Engineer: The binder covers a mostly helical surface of ATP synthase subunit delta from Bacteroidota, where hydrophobic side chains lie among charged and polar ones.

The target sequence is: MNQSKIAVRYAKAFFEVARDQHLLDVAKTDMEKVAGACRQSDFKLLLESPVVKTSRKKAILQQIFQNTLNNLTIKFLVMLAHNKREVYLPDIARDFIQQYFDDKGIKAAKVVTASKLDTKTQDRLEQVIAEMFKTELELTTETNPEIKGGFIIRVGDQQIDASVSSKLKRIKRQFMDTTI

The starting 66-residue minibinder is: NPRLRAQLEKFRPFNRALRFLERAARRVREEGATPANRAELRLAKRIFRKEDRRFDEMVKEQQKKQ

The predicted pose of the binder on its target:
């Protein structure tokens, strides 16, 4: 079976359970925390280890998350370890978050700049990009000093050329004019 | 997340023992089961079992307080 299909199934199953219990927003926040944990080398070591028994992995998941996640999410993580599917957890968290955005009609957008964007500029960018795509956005920002001028905008898998919108050109120009 | 980072830090001794065990096992696989490599692996296993027992004690202590 394709590994991406396994993660999608578990993400869908958890999505349905969370939705039925009216915990979808909480579960999305929890999956973001889980995704963050999966990027930590110490947590990855525990998940991927063949020498850590299943019962130990279940207890570790409980201990790490007992004061951070909703109990429904913890039960899901423990069930994954019980079924020996914990290795898919990074993919499951990613797929859940994507399904959440698809369900809400929200597109993910990322802006990469050489220097920090202020809140006013972020709000205006979100508004302009949302109008271009006729959808709500989840806008995140990232600073990369190695970028040579302006900003890079990605929506889904697409990179947005600022030249496709006069409003976006104006925002880019204003940003370049105020950057020290 | 500071709370998550704090919880992960509680597992630092366990993780250190686990890394040592995996390095020792890798050395046996890649360099062969020399007397030195076998001794290192035995030591790593002993340390890991000690930290695994400490985890059990921590969980039991928390359950008694609940």

Analyst: All structures and binding effects here come from computation, not measurement. The binder's first helix lies along target F43, L45, L46, I60 and I64, while its second meets target R56 and Q63.

Engineer: Binder Q7 touches target I64, F11 touches I60, Q63 and I64, E22 hydrogen-bonds to S49, and D52 pairs with R56. Does a variant with Q7M, F11R, E22M and D52Y gain or lose affinity?

Analyst: It loses a great deal of predicted affinity, and has no reliable pose. Putting charge against hydrophobic residues and removing a salt bridge may both hurt.

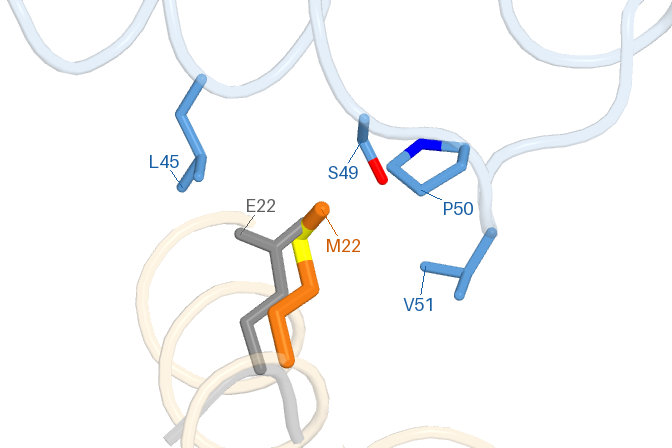
E22M is overlaid on the earlier pose, with the old side chain gray, the new one orange, and target L45, S49, P50 and V51 blue. The close-ups each come from a single predicted structure, whose polar contacts are dashed; some don't hold up in repeat predictions, and the text doesn't count them.

Engineer: Binder F55, on the second helix, rests against target R56, A59, I60 and Q63. True or false: F55W costs binding.

Analyst: True, predicted binding falls. The pose is uncertain, but tryptophan may be too bulky there.

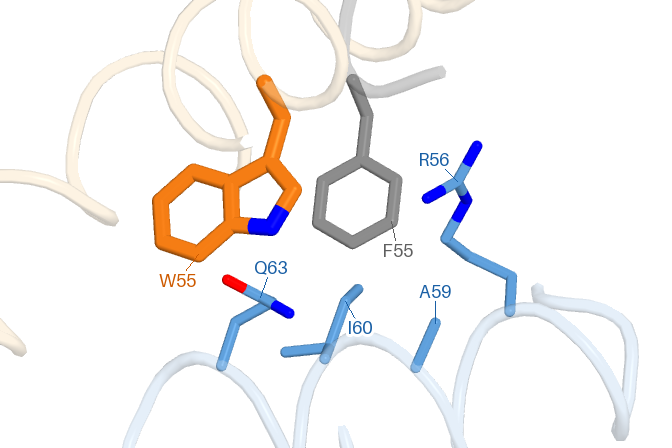
F55W is shown with target R56, A59, I60 and Q63.

Engineer: Binder M58 grazes target Q63, V59 packs against it, and Q62 hydrogen-bonds to it. Would M58Y, V59L and Q62H, plus F11I, outcompete the start?

Analyst: No, that variant is expected to lose. With its placement unresolved, no single replacement can be blamed.

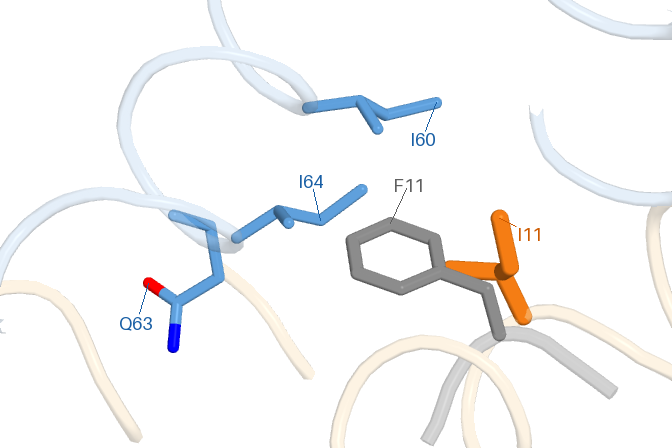
F11I is shown with target I60, Q63 and I64.

Engineer: Back at the ring beside target A59 and I60, give me a call on F55Y: keep, cut, or indifferent?

Analyst: Cut; modelled binding worsens. No dependable pose shows why the added hydroxyl hurts this design.

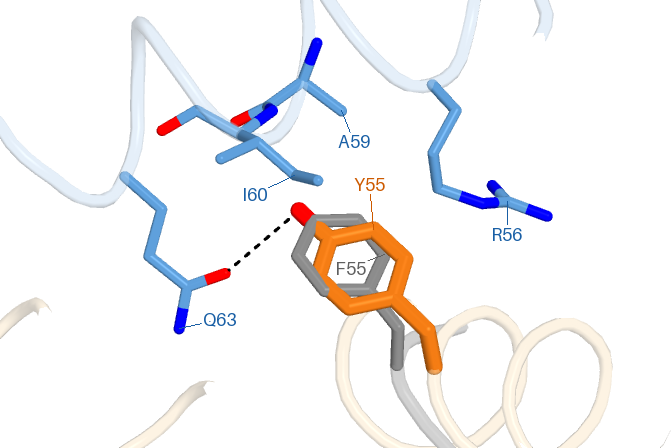
F55Y is shown with target R56, A59, I60 and Q63.

Engineer: Is F55K, at the same site, tolerated without loss of affinity?

Analyst: No, predicted affinity drops sharply. The pose is uncertain, but lysine presumably gives up ring packing and brings positive charge near target R56.

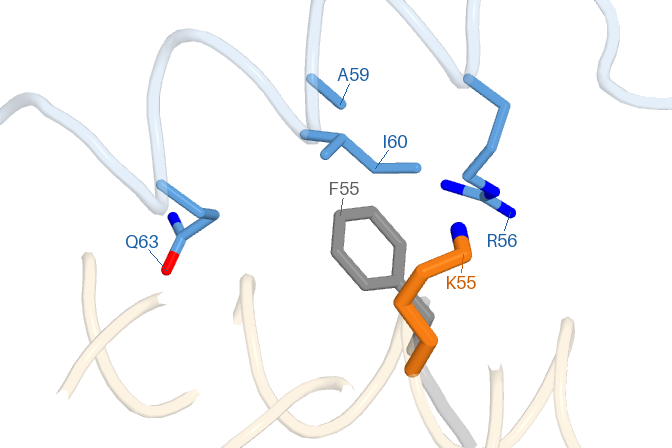
F55K is overlaid on the earlier pose beside target R56, A59, I60 and Q63.

Engineer: Binder F48 brushes target V51, while F11, E22 and D52 have their original contacts. Do F11I, E22D, F48I and D52Y together raise or lower affinity?

Analyst: They lower computed affinity greatly and leave no trustworthy pose. Removing a salt bridge to target R56 may contribute. The start remains the best design so far.

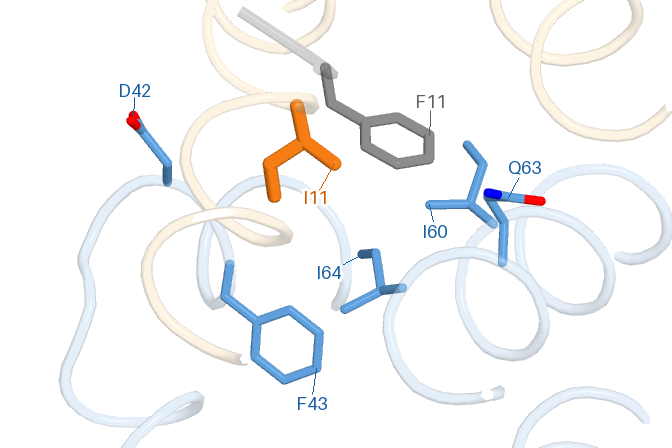
F11I is shown with target D42, F43, I60, Q63 and I64.

Engineer: Binder N15, on the first helix, touches target D42, L45 and L46. True or false: N15F sacrifices binding.

Analyst: False; predicted binding improves, and N15F carries forward. The ring touches only target D42, and binder E22 loses its hydrogen bond to S49, so the contacts don't explain the gain. A hydrophobic side chain may better suit the nearby target leucines.

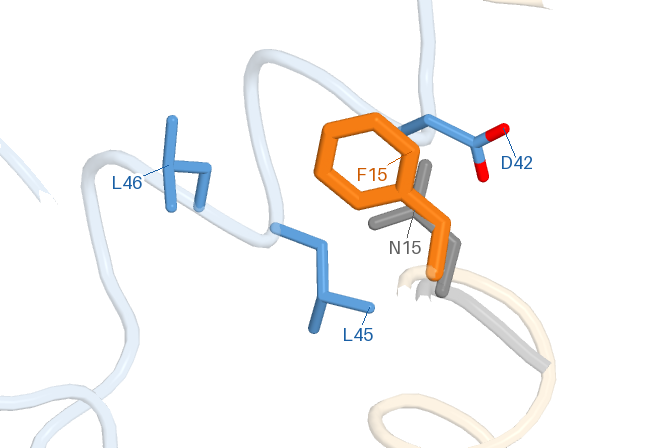
N15F is shown with target D42, L45 and L46.

Engineer: Binder Q7 now hydrogen-bonds to the backbone of target Q63 and touches I64. Would Q7M outcompete the best design so far?

Analyst: Plausibly not; the predictions look evenly matched, so Q7 stays. Methionine still touches target I64, and its hydrophobicity may offset the missing hydrogen bond.

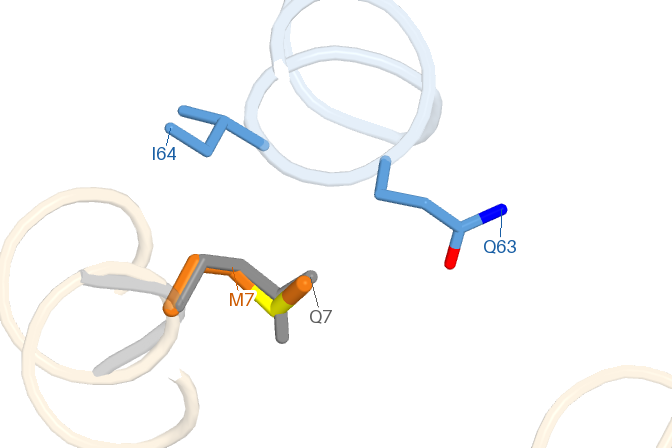
Q7M is shown with target Q63 and I64.

Engineer: In this design, binder F55 lies against target R56, A59 and I60. What is the call on F55Y now: keep, cut, or indifferent?

Analyst: Indifferent; modelled binding is flat, and F55 stays. Tyrosine retains those contacts, reaches target Q63, and hydrogen-bonds to the backbone of A59 and I60. Those bonds may only repay the cost of taking its hydroxyl out of water. Since it hurts without F15, its effect seems to depend on context.

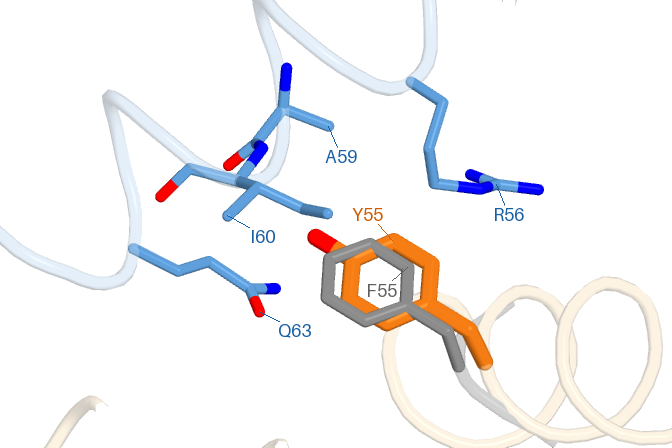
F55Y is shown with target R56, A59, I60 and Q63.

Engineer: Binder N1 grazes target K33, L4 touches A37 and F65, R5 has no steady partner, and F15 touches D42. Are N1Y, L4V, R5Y and F15H tolerated together?

Analyst: No, much predicted affinity is lost. Binder Y1 hydrogen-bonds to target E32, V4 touches K33 and F65, Y5 reaches Q40, and H15 stays on D42. The more polar histidine or smaller valine could outweigh the added contacts, but neither is isolated.

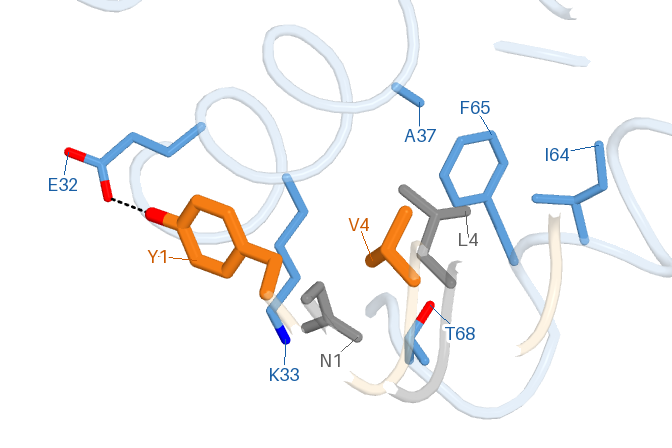
L4V and N1Y are shown with target E32, K33, A37, I64, F65 and T68.

Engineer: Binder L8 touches target Q40, F43 and I64, F14 touches V52, R56 and I60, and L21 touches V51. Do L8A, F14Y and L21I, with L4P beside target F65, gain or lose affinity?

Analyst: They lose predicted affinity. Binder P4 shifts to target T68, A8 has no steady contact, Y14 keeps R56 and I60, and I21 keeps V51. Alanine probably leaves a gap, and proline may disturb the helix.

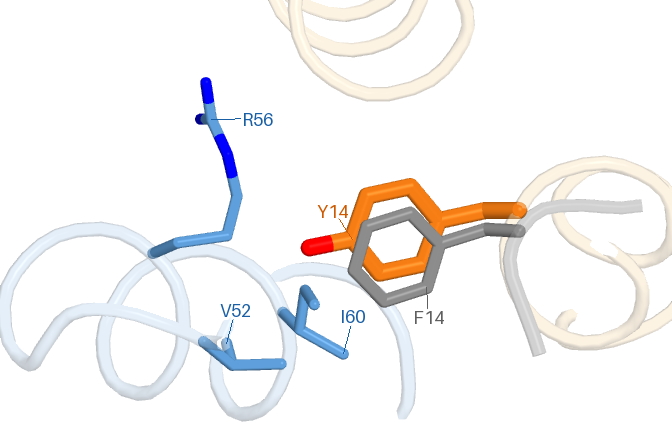
F14Y is shown with target V52, R56 and I60.

Engineer: Would L8F alone, replacing that leucine against target Q40, F43 and I64, outcompete the best design so far?

Analyst: Yes, it is predicted to, and L8F carries forward. The ring contacts target A37, F43 and I64, and binder L4 and F15 also reach I64. The larger side chain likely fills this hydrophobic patch more fully.

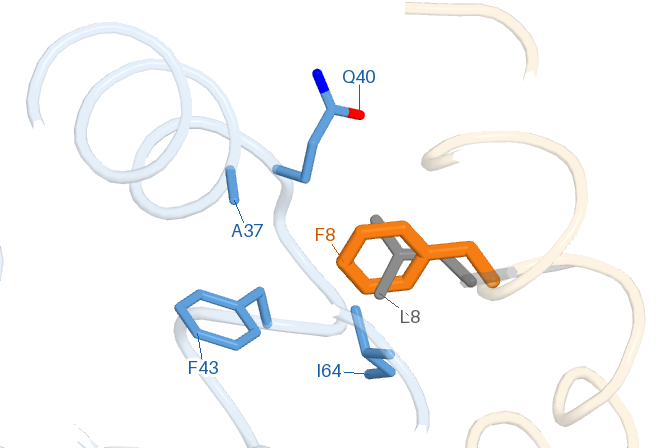
L8F is shown with target A37, Q40, F43 and I64.

Engineer: Binder F15 now touches target D42, L46 and I64. True or false: reverting it with F15N costs binding.

Analyst: True, and the computed loss is large. Asparagine keeps only target D42, and binder R19 loses a hydrogen bond to the backbone of target S41. This suggests the ring's hydrophobic bulk matters.

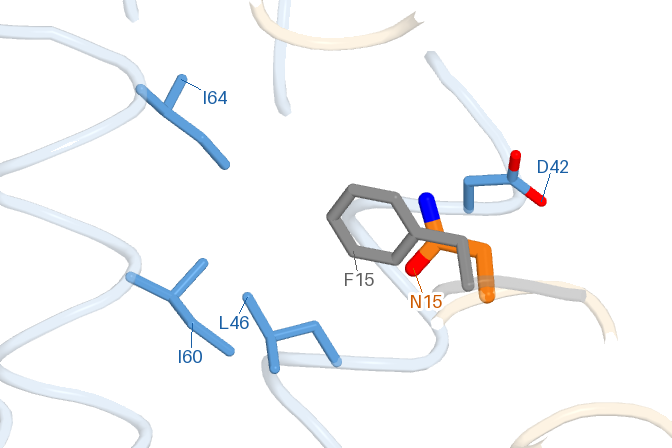
F15N is shown with target D42, L46, I60 and I64.

Engineer: Binder N1 skims target K33 and T68, F11 touches Q63 and I64, F14 touches R56 and I60, and K45 has no steady partner. Your call on N1D, F11L, F14Y and K45Q: keep, cut, or indifferent?

Analyst: Keep them all; predicted binding improves. Binder L11 touches target I64 and Y14 touches I60, while D1 and Q45 make little or no contact. Binder R3 gains a hydrogen bond to the backbone of target N67, Q7 bonds to Q63's side chain instead of its backbone, and M58 packs against Q63. The interface may settle differently, but no replacement earns the credit alone.

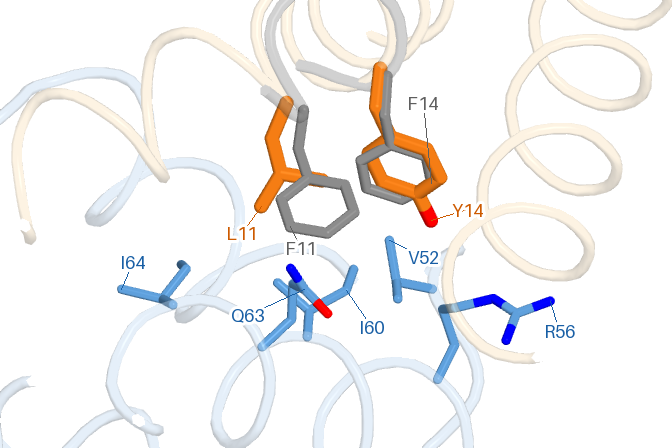
F14Y and F11L are shown with target V52, R56, I60, Q63 and I64.

Engineer: Here binder F15 touches just target D42. Is F15D tolerated without loss of affinity?

Analyst: No, expected affinity falls steeply. The binder adopts a different pose, where D15 hydrogen-bonds to target Y10 and pairs with R85. Repulsion from target D42 plausibly disfavors the original placement.

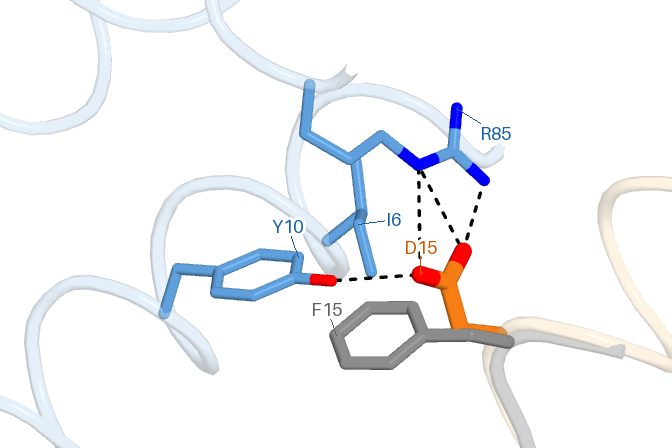
F15D is shown with target I6, Y10 and R85, with the old binder overlaid on the new pose.

Engineer: Which design is best overall?

Analyst: The one carrying N1D, L8F, F11L, F14Y, N15F and K45Q. It is predicted to bind far better than the start, with a confidently modelled interface.

Its sequence is: DPRLRAQFEKLRPYFRALRFLERAARRVREEGATPANRAELRLAQRIFRKEDRRFDEMVKEQQKKQ

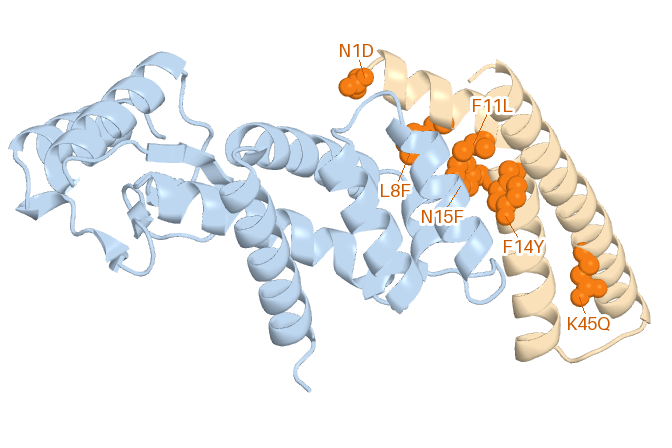
The final complex shows the target in pale blue and the binder in pale orange, with changed side chains as orange spheres.

Engineer: What does this target want from a binder?

Analyst: The predictions favor phenylalanine at binder position 8, against target A37, F43 and I64, and at position 15, beside target D42. Binder L4, L11, Y14 and L18 extend that packing along the first helix. On the second, position 55 suits phenylalanine, with tyrosine tolerated alongside F15.

Salt bridges flank this core in the model, from binder R19 to target D42 and from binder D52 and D56 to target R56, though no variant isolates their value. Binder Q7 and Q62 hydrogen-bond to target Q63, and position 7 also accepts methionine.

The predictions argue against asparagine or aspartate at binder position 15 and lysine or tryptophan at 55. Less certainly, since these come in combinations, they discourage shrinking position 8, charging position 11 or removing the acid at 52.